Researcher: The target is a PTS EIIA type-2 domain-containing protein from Bacillales: MRFLDTSLISLDVEAKDAQEAIRAAGQLLVEIGAAEDSYVEAMLTAFQEQGPYIVVAPHIAIPHAKAESGVHEASVSFVRLKQPVAFGHPENDPVELVFALGSSSSSEHIDLLRRLTTLLNEPTNIEALKAARTPEDIEGLIESSIIEQGE

The starting minibinder is: NEDEEEEEIEELIEEILDILEENPGGPFDPEDIEEIKEFLEELVVNSKKKKKSPKTAKQMLRIIKTLLKNFVN

Where does it sit?

Modeller: Its second and third helices cover a target helix bearing Ile110, Leu113 and Thr117, and reach loops around Tyr53 and His64. All structures and outcomes here are computed predictions for the interface, not measurements. Mutated residues are the binder's, and their contact partners are the target's. The best design so far is the template.

Researcher: Take leucine in place of Glu35, arginine for Lys52, glutamate for Ile64 and glutamine for Leu68. Glu35 touches Ile110, Lys52 pairs with Glu122, and the other two meet Leu113. Gain, loss, or wash?

Modeller: A large predicted loss, with no reliable placement. Polar groups may suit Leu113 poorly.

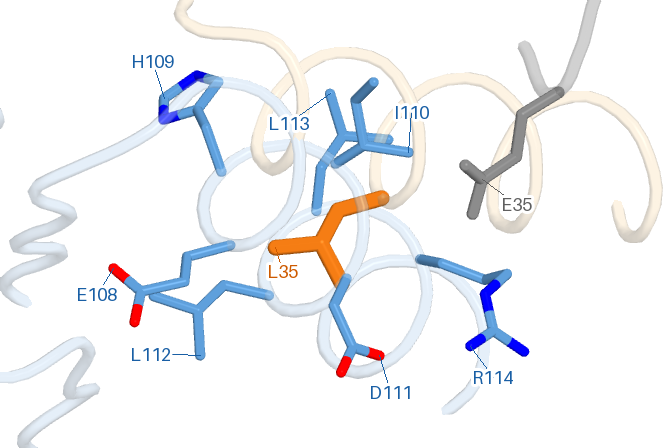
Leucine in place of Glu35, overlaid on the template's pose near Ile110 and Arg114, with old side chain gray, new orange and target residues blue. The close-ups each come from a single predicted structure, whose polar contacts are dashed; a bond that most other predictions lack is treated as absent in the text.

Researcher: Next, methionine in place of Phe28, which touches Ile110; glutamate for Lys52, by Glu122; tyrosine for Leu67, against Leu101 and Leu113; and leucine for Asn70, hydrogen-bonded to Tyr53 and His64. Summarise the binding consequence.

Modeller: Greatly reduced predicted binding, with no dependable pose. Glutamate could repel Glu122, and tyrosine may crowd Leu67's spot.

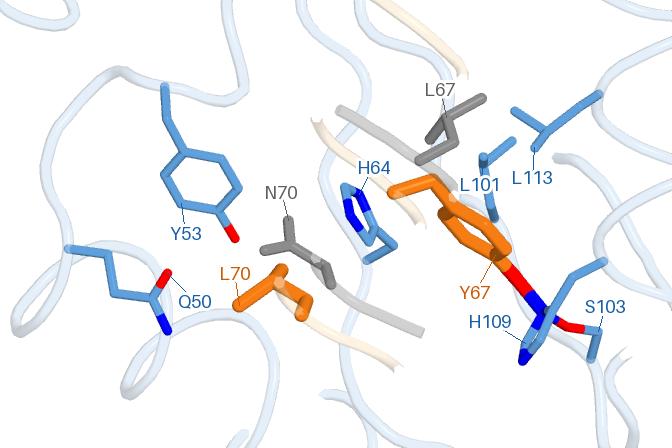
Tyrosine in place of Leu67 and leucine for Asn70, near Tyr53, His64 and Leu113.

Researcher: Try tryptophan in place of Phe39, serine for Ile64 and aspartate for Leu67, all touching Leu113, plus histidine for Phe71, on His109. Tightened or loosened?

Modeller: Much loosened, by the look of the prediction, which cannot place the binder confidently. Burying aspartate among leucines is probably costly.

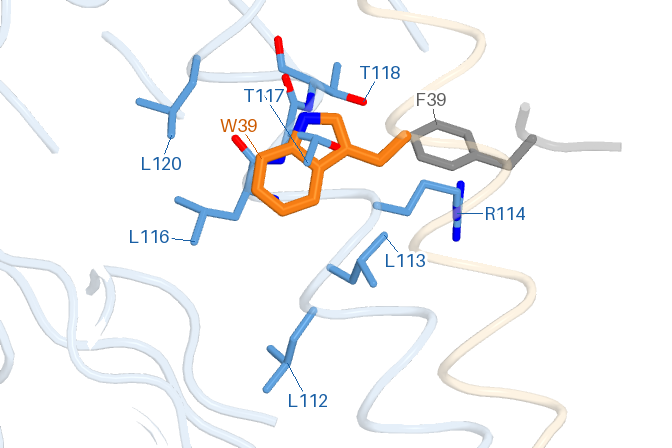
Tryptophan in place of Phe39, overlaid on the template's pose near Leu113, Arg114 and Thr117.

Researcher: Consider glutamate in place of both Phe28, on Ile110, and Gln59, grazing Pro58, with tyrosines for Thr56, on Asn121, and Phe71, on His109. Gain, loss, or wash?

Modeller: A large predicted loss. Tyr71 hydrogen-bonds to the Ser105 backbone and Tyr56 reaches Pro123, but neither glutamate holds a contact. The binder's Pro27 and Asp32 lose their bonds to Ser106, suggesting that edge loosens.

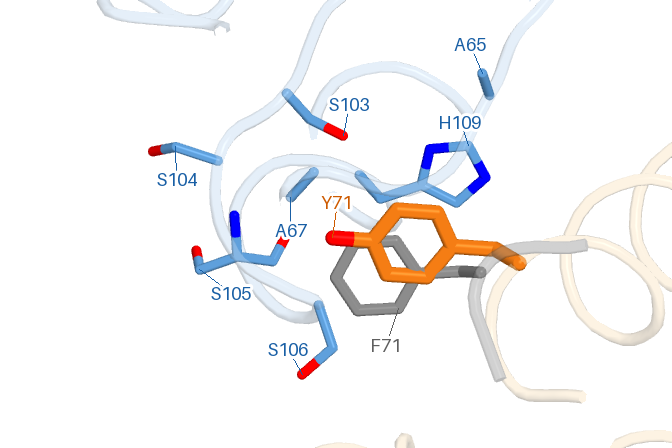
Tyrosine in place of Phe71, near Ser105, Ser106 and His109.

Researcher: What is the effect of tryptophan in place of Ile36, on Ile110; asparagine for Thr56 and alanine for Met60, both on Asn121; and glutamine for Thr66, on Tyr53 and Val56?

Modeller: Sharply reduced predicted binding. Gln66 keeps its partners and Trp36 adds Leu113, but the binder's Phe28 loses its packing. Asn56 and Ala60 only graze the target, probably leaving Asn121 poorly covered.

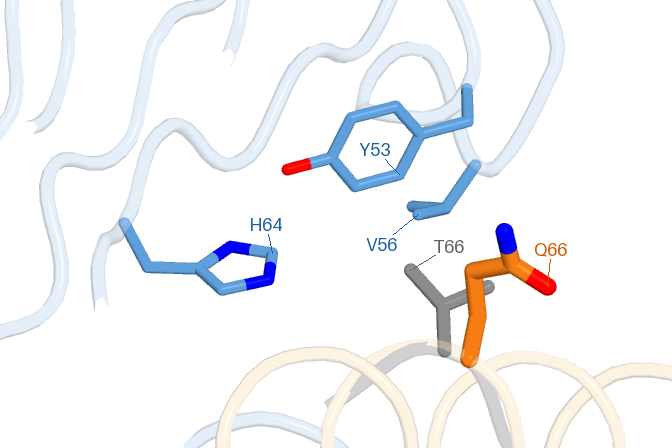
Glutamine in place of Thr66, near Tyr53, Val56 and His64.

Researcher: Take glutamine in place of Lys52, Glu122's partner, with methionine for Ile64, phenylalanine for Leu67 and valine for Leu68, all on Leu113. Tighter or looser?

Modeller: Far looser, as modelled. The binder shifts, that salt bridge disappears and Val68 loses contact. Phe67 lies on His109 and Ile110, perhaps fitting leucine's spot poorly.

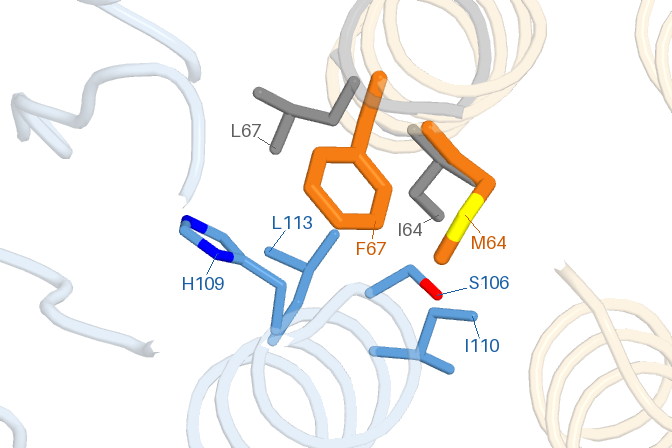
Phenylalanine in place of Leu67 and methionine for Ile64, near His109 and Leu113, with the old binder overlaid on the new pose.

Researcher: Now tryptophan in place of both Phe28 and Glu35, on Ile110; arginine for Lys52, by Glu122; and phenylalanine for Leu67, against His64 and Leu101. Gain, loss, or wash?

Modeller: A large predicted loss. Arg52 keeps the salt bridge and Trp35 adds Arg114, but Trp28 hardly touches and Phe67 misses His64. The binder's Phe39 leaves Leu113 and Arg114, possibly displaced by the added bulk.

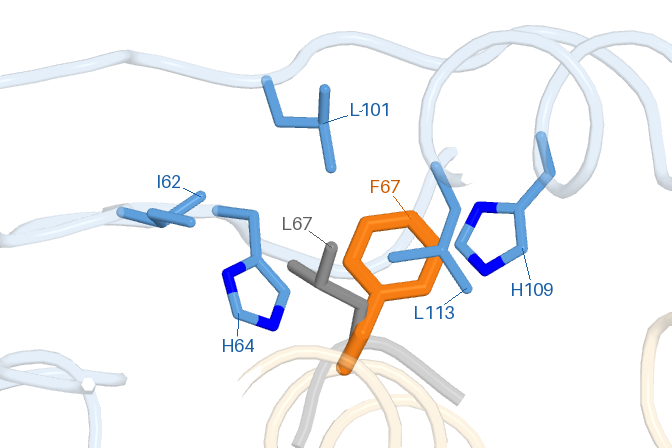
Phenylalanine in place of Leu67, near His64, Leu101 and Leu113.

Researcher: Summarise the effect of glutamate in place of Gln59, grazing Pro58; histidine for Thr66 and valine for Asn70, both on Tyr53; and leucine for Phe71, on Ser105, Ser106 and His109.

Modeller: Reduced predicted binding. Glu59 packs on Ala57 and Pro58, but His66 and Val70 both miss Tyr53, and Leu71 misses Ser105. Thinner packing at this end may contribute.

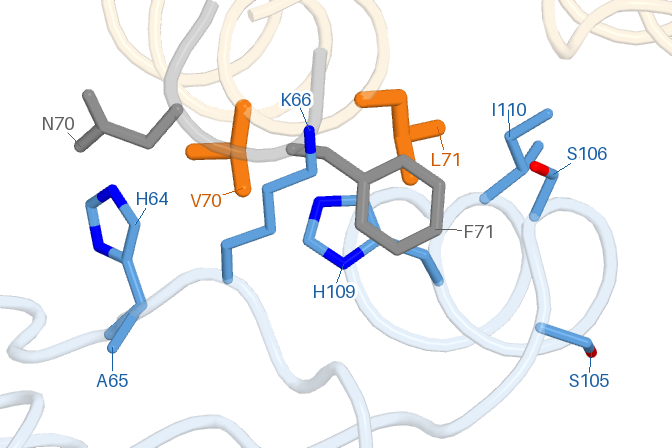
Valine in place of Asn70 and leucine for Phe71, near His64, Ser106 and His109.

Researcher: Try glutamate in place of Asp32 and arginine for Glu35, both on Ile110, with leucines for Met60 and Ile64, both on Thr117. Tightened or loosened?

Modeller: Much loosened in the prediction, despite new hydrogen bonds to Ser107 and a salt bridge from Arg35 to Asp111. Leu60 misses Leu120 and Leu64 misses Thr117, so exposed polar bonds may not repay lost packing.

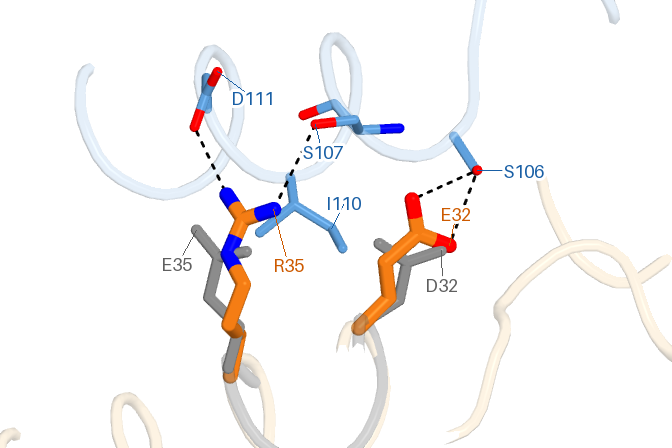
Glutamate in place of Asp32 and arginine for Glu35, near Ser107, Ile110 and Asp111.

Researcher: Next, leucine in place of Phe28 and aspartate for Glu35, both on Ile110; phenylalanine for Gln59, grazing Ala57; and glutamine for Met60, which reaches Leu120. Gain, loss, or wash?

Modeller: A large predicted loss. Phe59 packs on Ala57 and Gln60 hydrogen-bonds to Asn121, but Leu120 slips out of reach, and Leu28 and Asp35 scarcely touch anything. Reduced hydrophobic contact is a plausible cause.

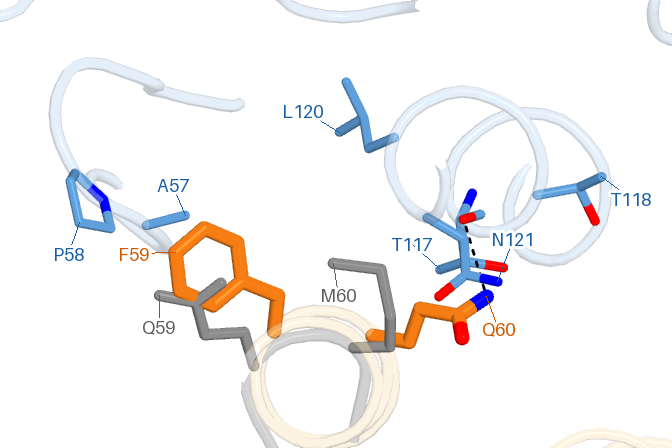
Glutamine in place of Met60 and phenylalanine for Gln59, near Ala57, Leu120 and Asn121.

Researcher: What follows from aspartate in place of Glu35, on Ile110; arginine for Lys52, by Glu122; valine for Met60, on Leu120; and histidine for Ile64, on Leu113 and Thr117?

Modeller: Greatly reduced predicted binding. Arg52 keeps the salt bridge and His64 on the binder hydrogen-bonds to Thr117. However, Asp35 loses contact, Val60 misses Leu120 and the binder's Leu67 leaves Leu101, suggesting disturbed central packing.

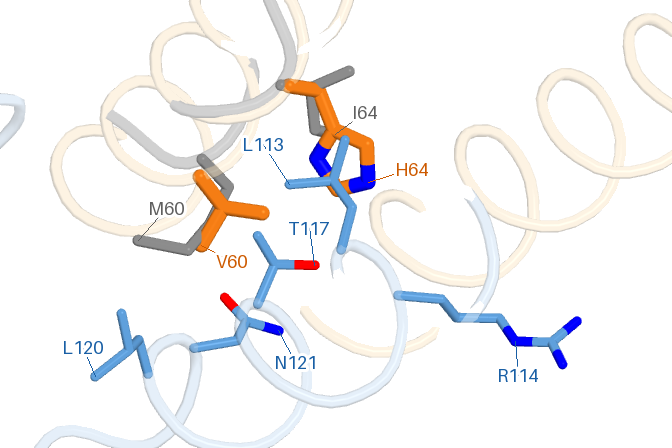
Valine in place of Met60 and histidine for Ile64, near Leu113, Thr117 and Leu120.

Researcher: Consider serine in place of Glu35 and valine for Ile36, both on Ile110; leucine for Phe39, on Leu113, Arg114 and Thr117; and glycine for Asn70, bonded to Tyr53 and His64. Tighter or looser?

Modeller: Tighter, by the look of the prediction, and this variant becomes the template. Ser35's backbone hydrogen-bonds to Arg114, Val36 keeps Ile110, Leu39 packs only on Arg114, and Gly70 barely makes contact. Smaller side chains might ease the fit, but the contacts don't explain the gain.

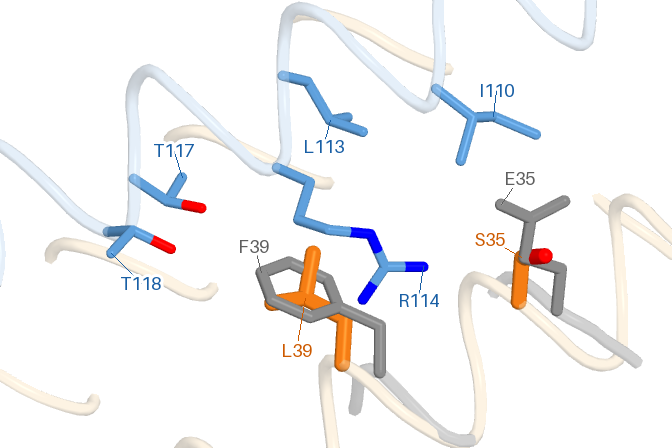
Leucine in place of Phe39 and serine for Glu35, near Ile110 and Arg114.

Researcher: On that template, try arginine in place of Glu42, grazing Arg114; tyrosine for both Ile63, on Val56, and Phe71, on His109; and alanine for Leu68, on Leu113. Gain, loss, or wash?

Modeller: A large predicted loss, with no trustworthy pose. Arginine could repel Arg114, and tyrosine may overfill position 63.

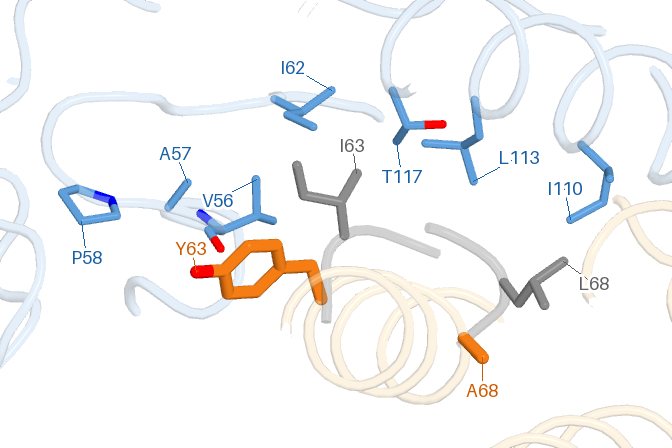
Tyrosine in place of Ile63 and alanine for Leu68, near Val56, Ile62 and Leu113.

Researcher: Summarise the effect of isoleucine in place of Asp32, bonded to Ser106; tyrosine for Leu39, on Arg114; and glycine for Met60 and histidine for Ile64, both on Thr117.

Modeller: Much weaker predicted binding. Tyr39 hydrogen-bonds to Thr118 and the new histidine to Thr117, but Ile32 cannot bond to Ser106. Glycine removes methionine's packing and may destabilise the helix.

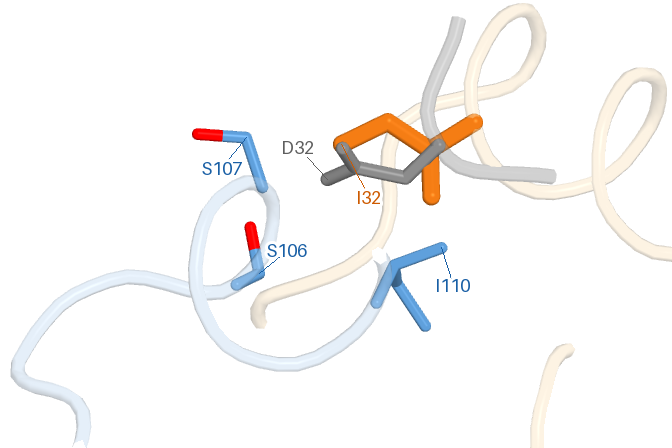
Isoleucine in place of Asp32, near Ser106, Ser107 and Ile110.

Researcher: Take methionine in place of both Phe28, on Ile110, and Ile63, on Val56 and Ile62; tyrosine for Lys52, Glu122's partner; and asparagine for Thr66, on Tyr53. Tightened or loosened?

Modeller: Considerably loosened, as modelled. Met28 keeps its partners, Asn66 bonds to Tyr53's backbone and Tyr52 to Asn121. Met63 trades Ile62 for Leu120, which the binder's Met60 loses. That rearrangement and the missing salt bridge may both hurt.

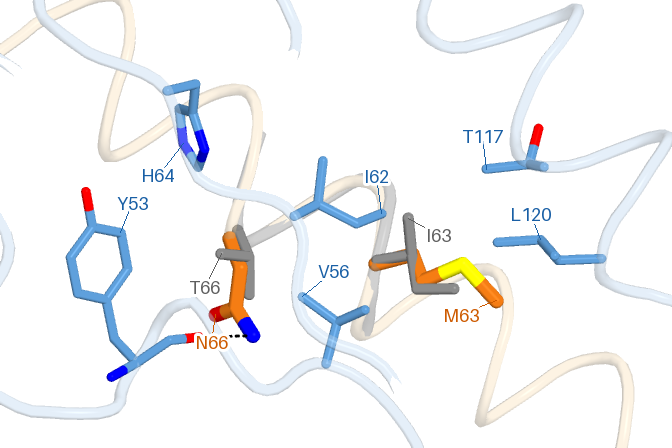
Methionine in place of Ile63 and asparagine for Thr66, near Tyr53, Val56 and Leu120.

Researcher: Try asparagine in place of Ser47, which has no steady contact; arginine for Lys52, by Glu122; valine for Thr66, on Tyr53 and Val56; and glutamine for Asn73, grazing Lys66. Gain, loss, or wash?

Modeller: A predicted gain, and all four carry forward. Asn47 hydrogen-bonds to Asn121, and Arg52 bonds to its backbone while pairing with Glu122. Val66 keeps its packing, and the backbones of Val66 and Gln73 bond to His64 and Lys66 respectively. These additions probably help by securing the edges while sparing the centre.

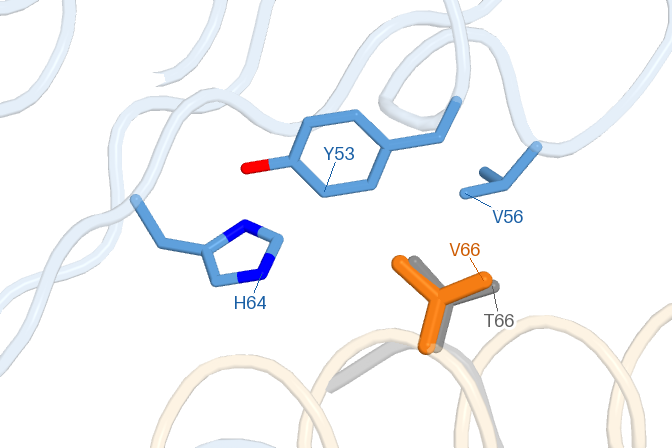
Valine in place of Thr66, near Tyr53, Val56 and His64.

Researcher: Which design is best overall?

Modeller: That variant, with a confidently predicted interface: NEDEEEEEIEELIEEILDILEENPGGPFDPEDIESVKELLEELVVNNKKKKRSPKTAKQMLRIIKVLLKGFVQ

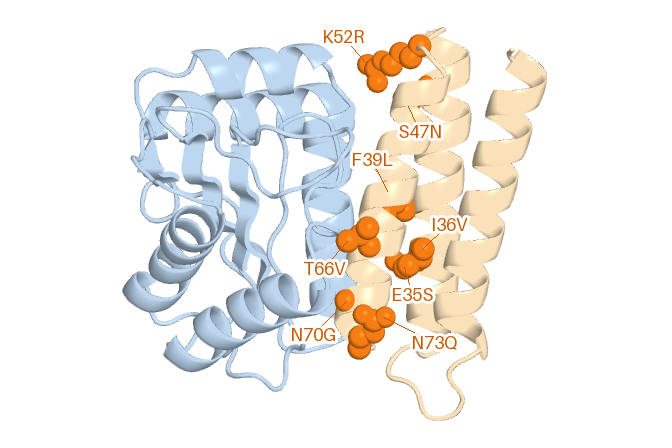
The final complex, target pale blue and binder pale orange, with side chains that differ from the start as orange spheres.

Researcher: What does this target want?

Modeller: Mutations came in groups, so individual roles are inferred. The predictions favor a hydrophobic binder face of Met60, Ile63, Ile64, Leu67 and Leu68 over the target's Val56, Leu101, Leu113, Thr117 and Leu120. Beside the target's Ser106, they favor phenylalanines at binder positions 28 and 71 and a hydrogen-bonding Asp32. Every variant altering any of these binder residues fares worse.

They also favor modest side chains at binder positions 35, 36, 39, 66 and 70, asparagine at 47 for the target's Asn121, and positive charges at 50 and 52 for its Glu122. They disfavor polar groups or larger rings in the hydrophobic centre, and trading its packing for extra hydrogen bonds.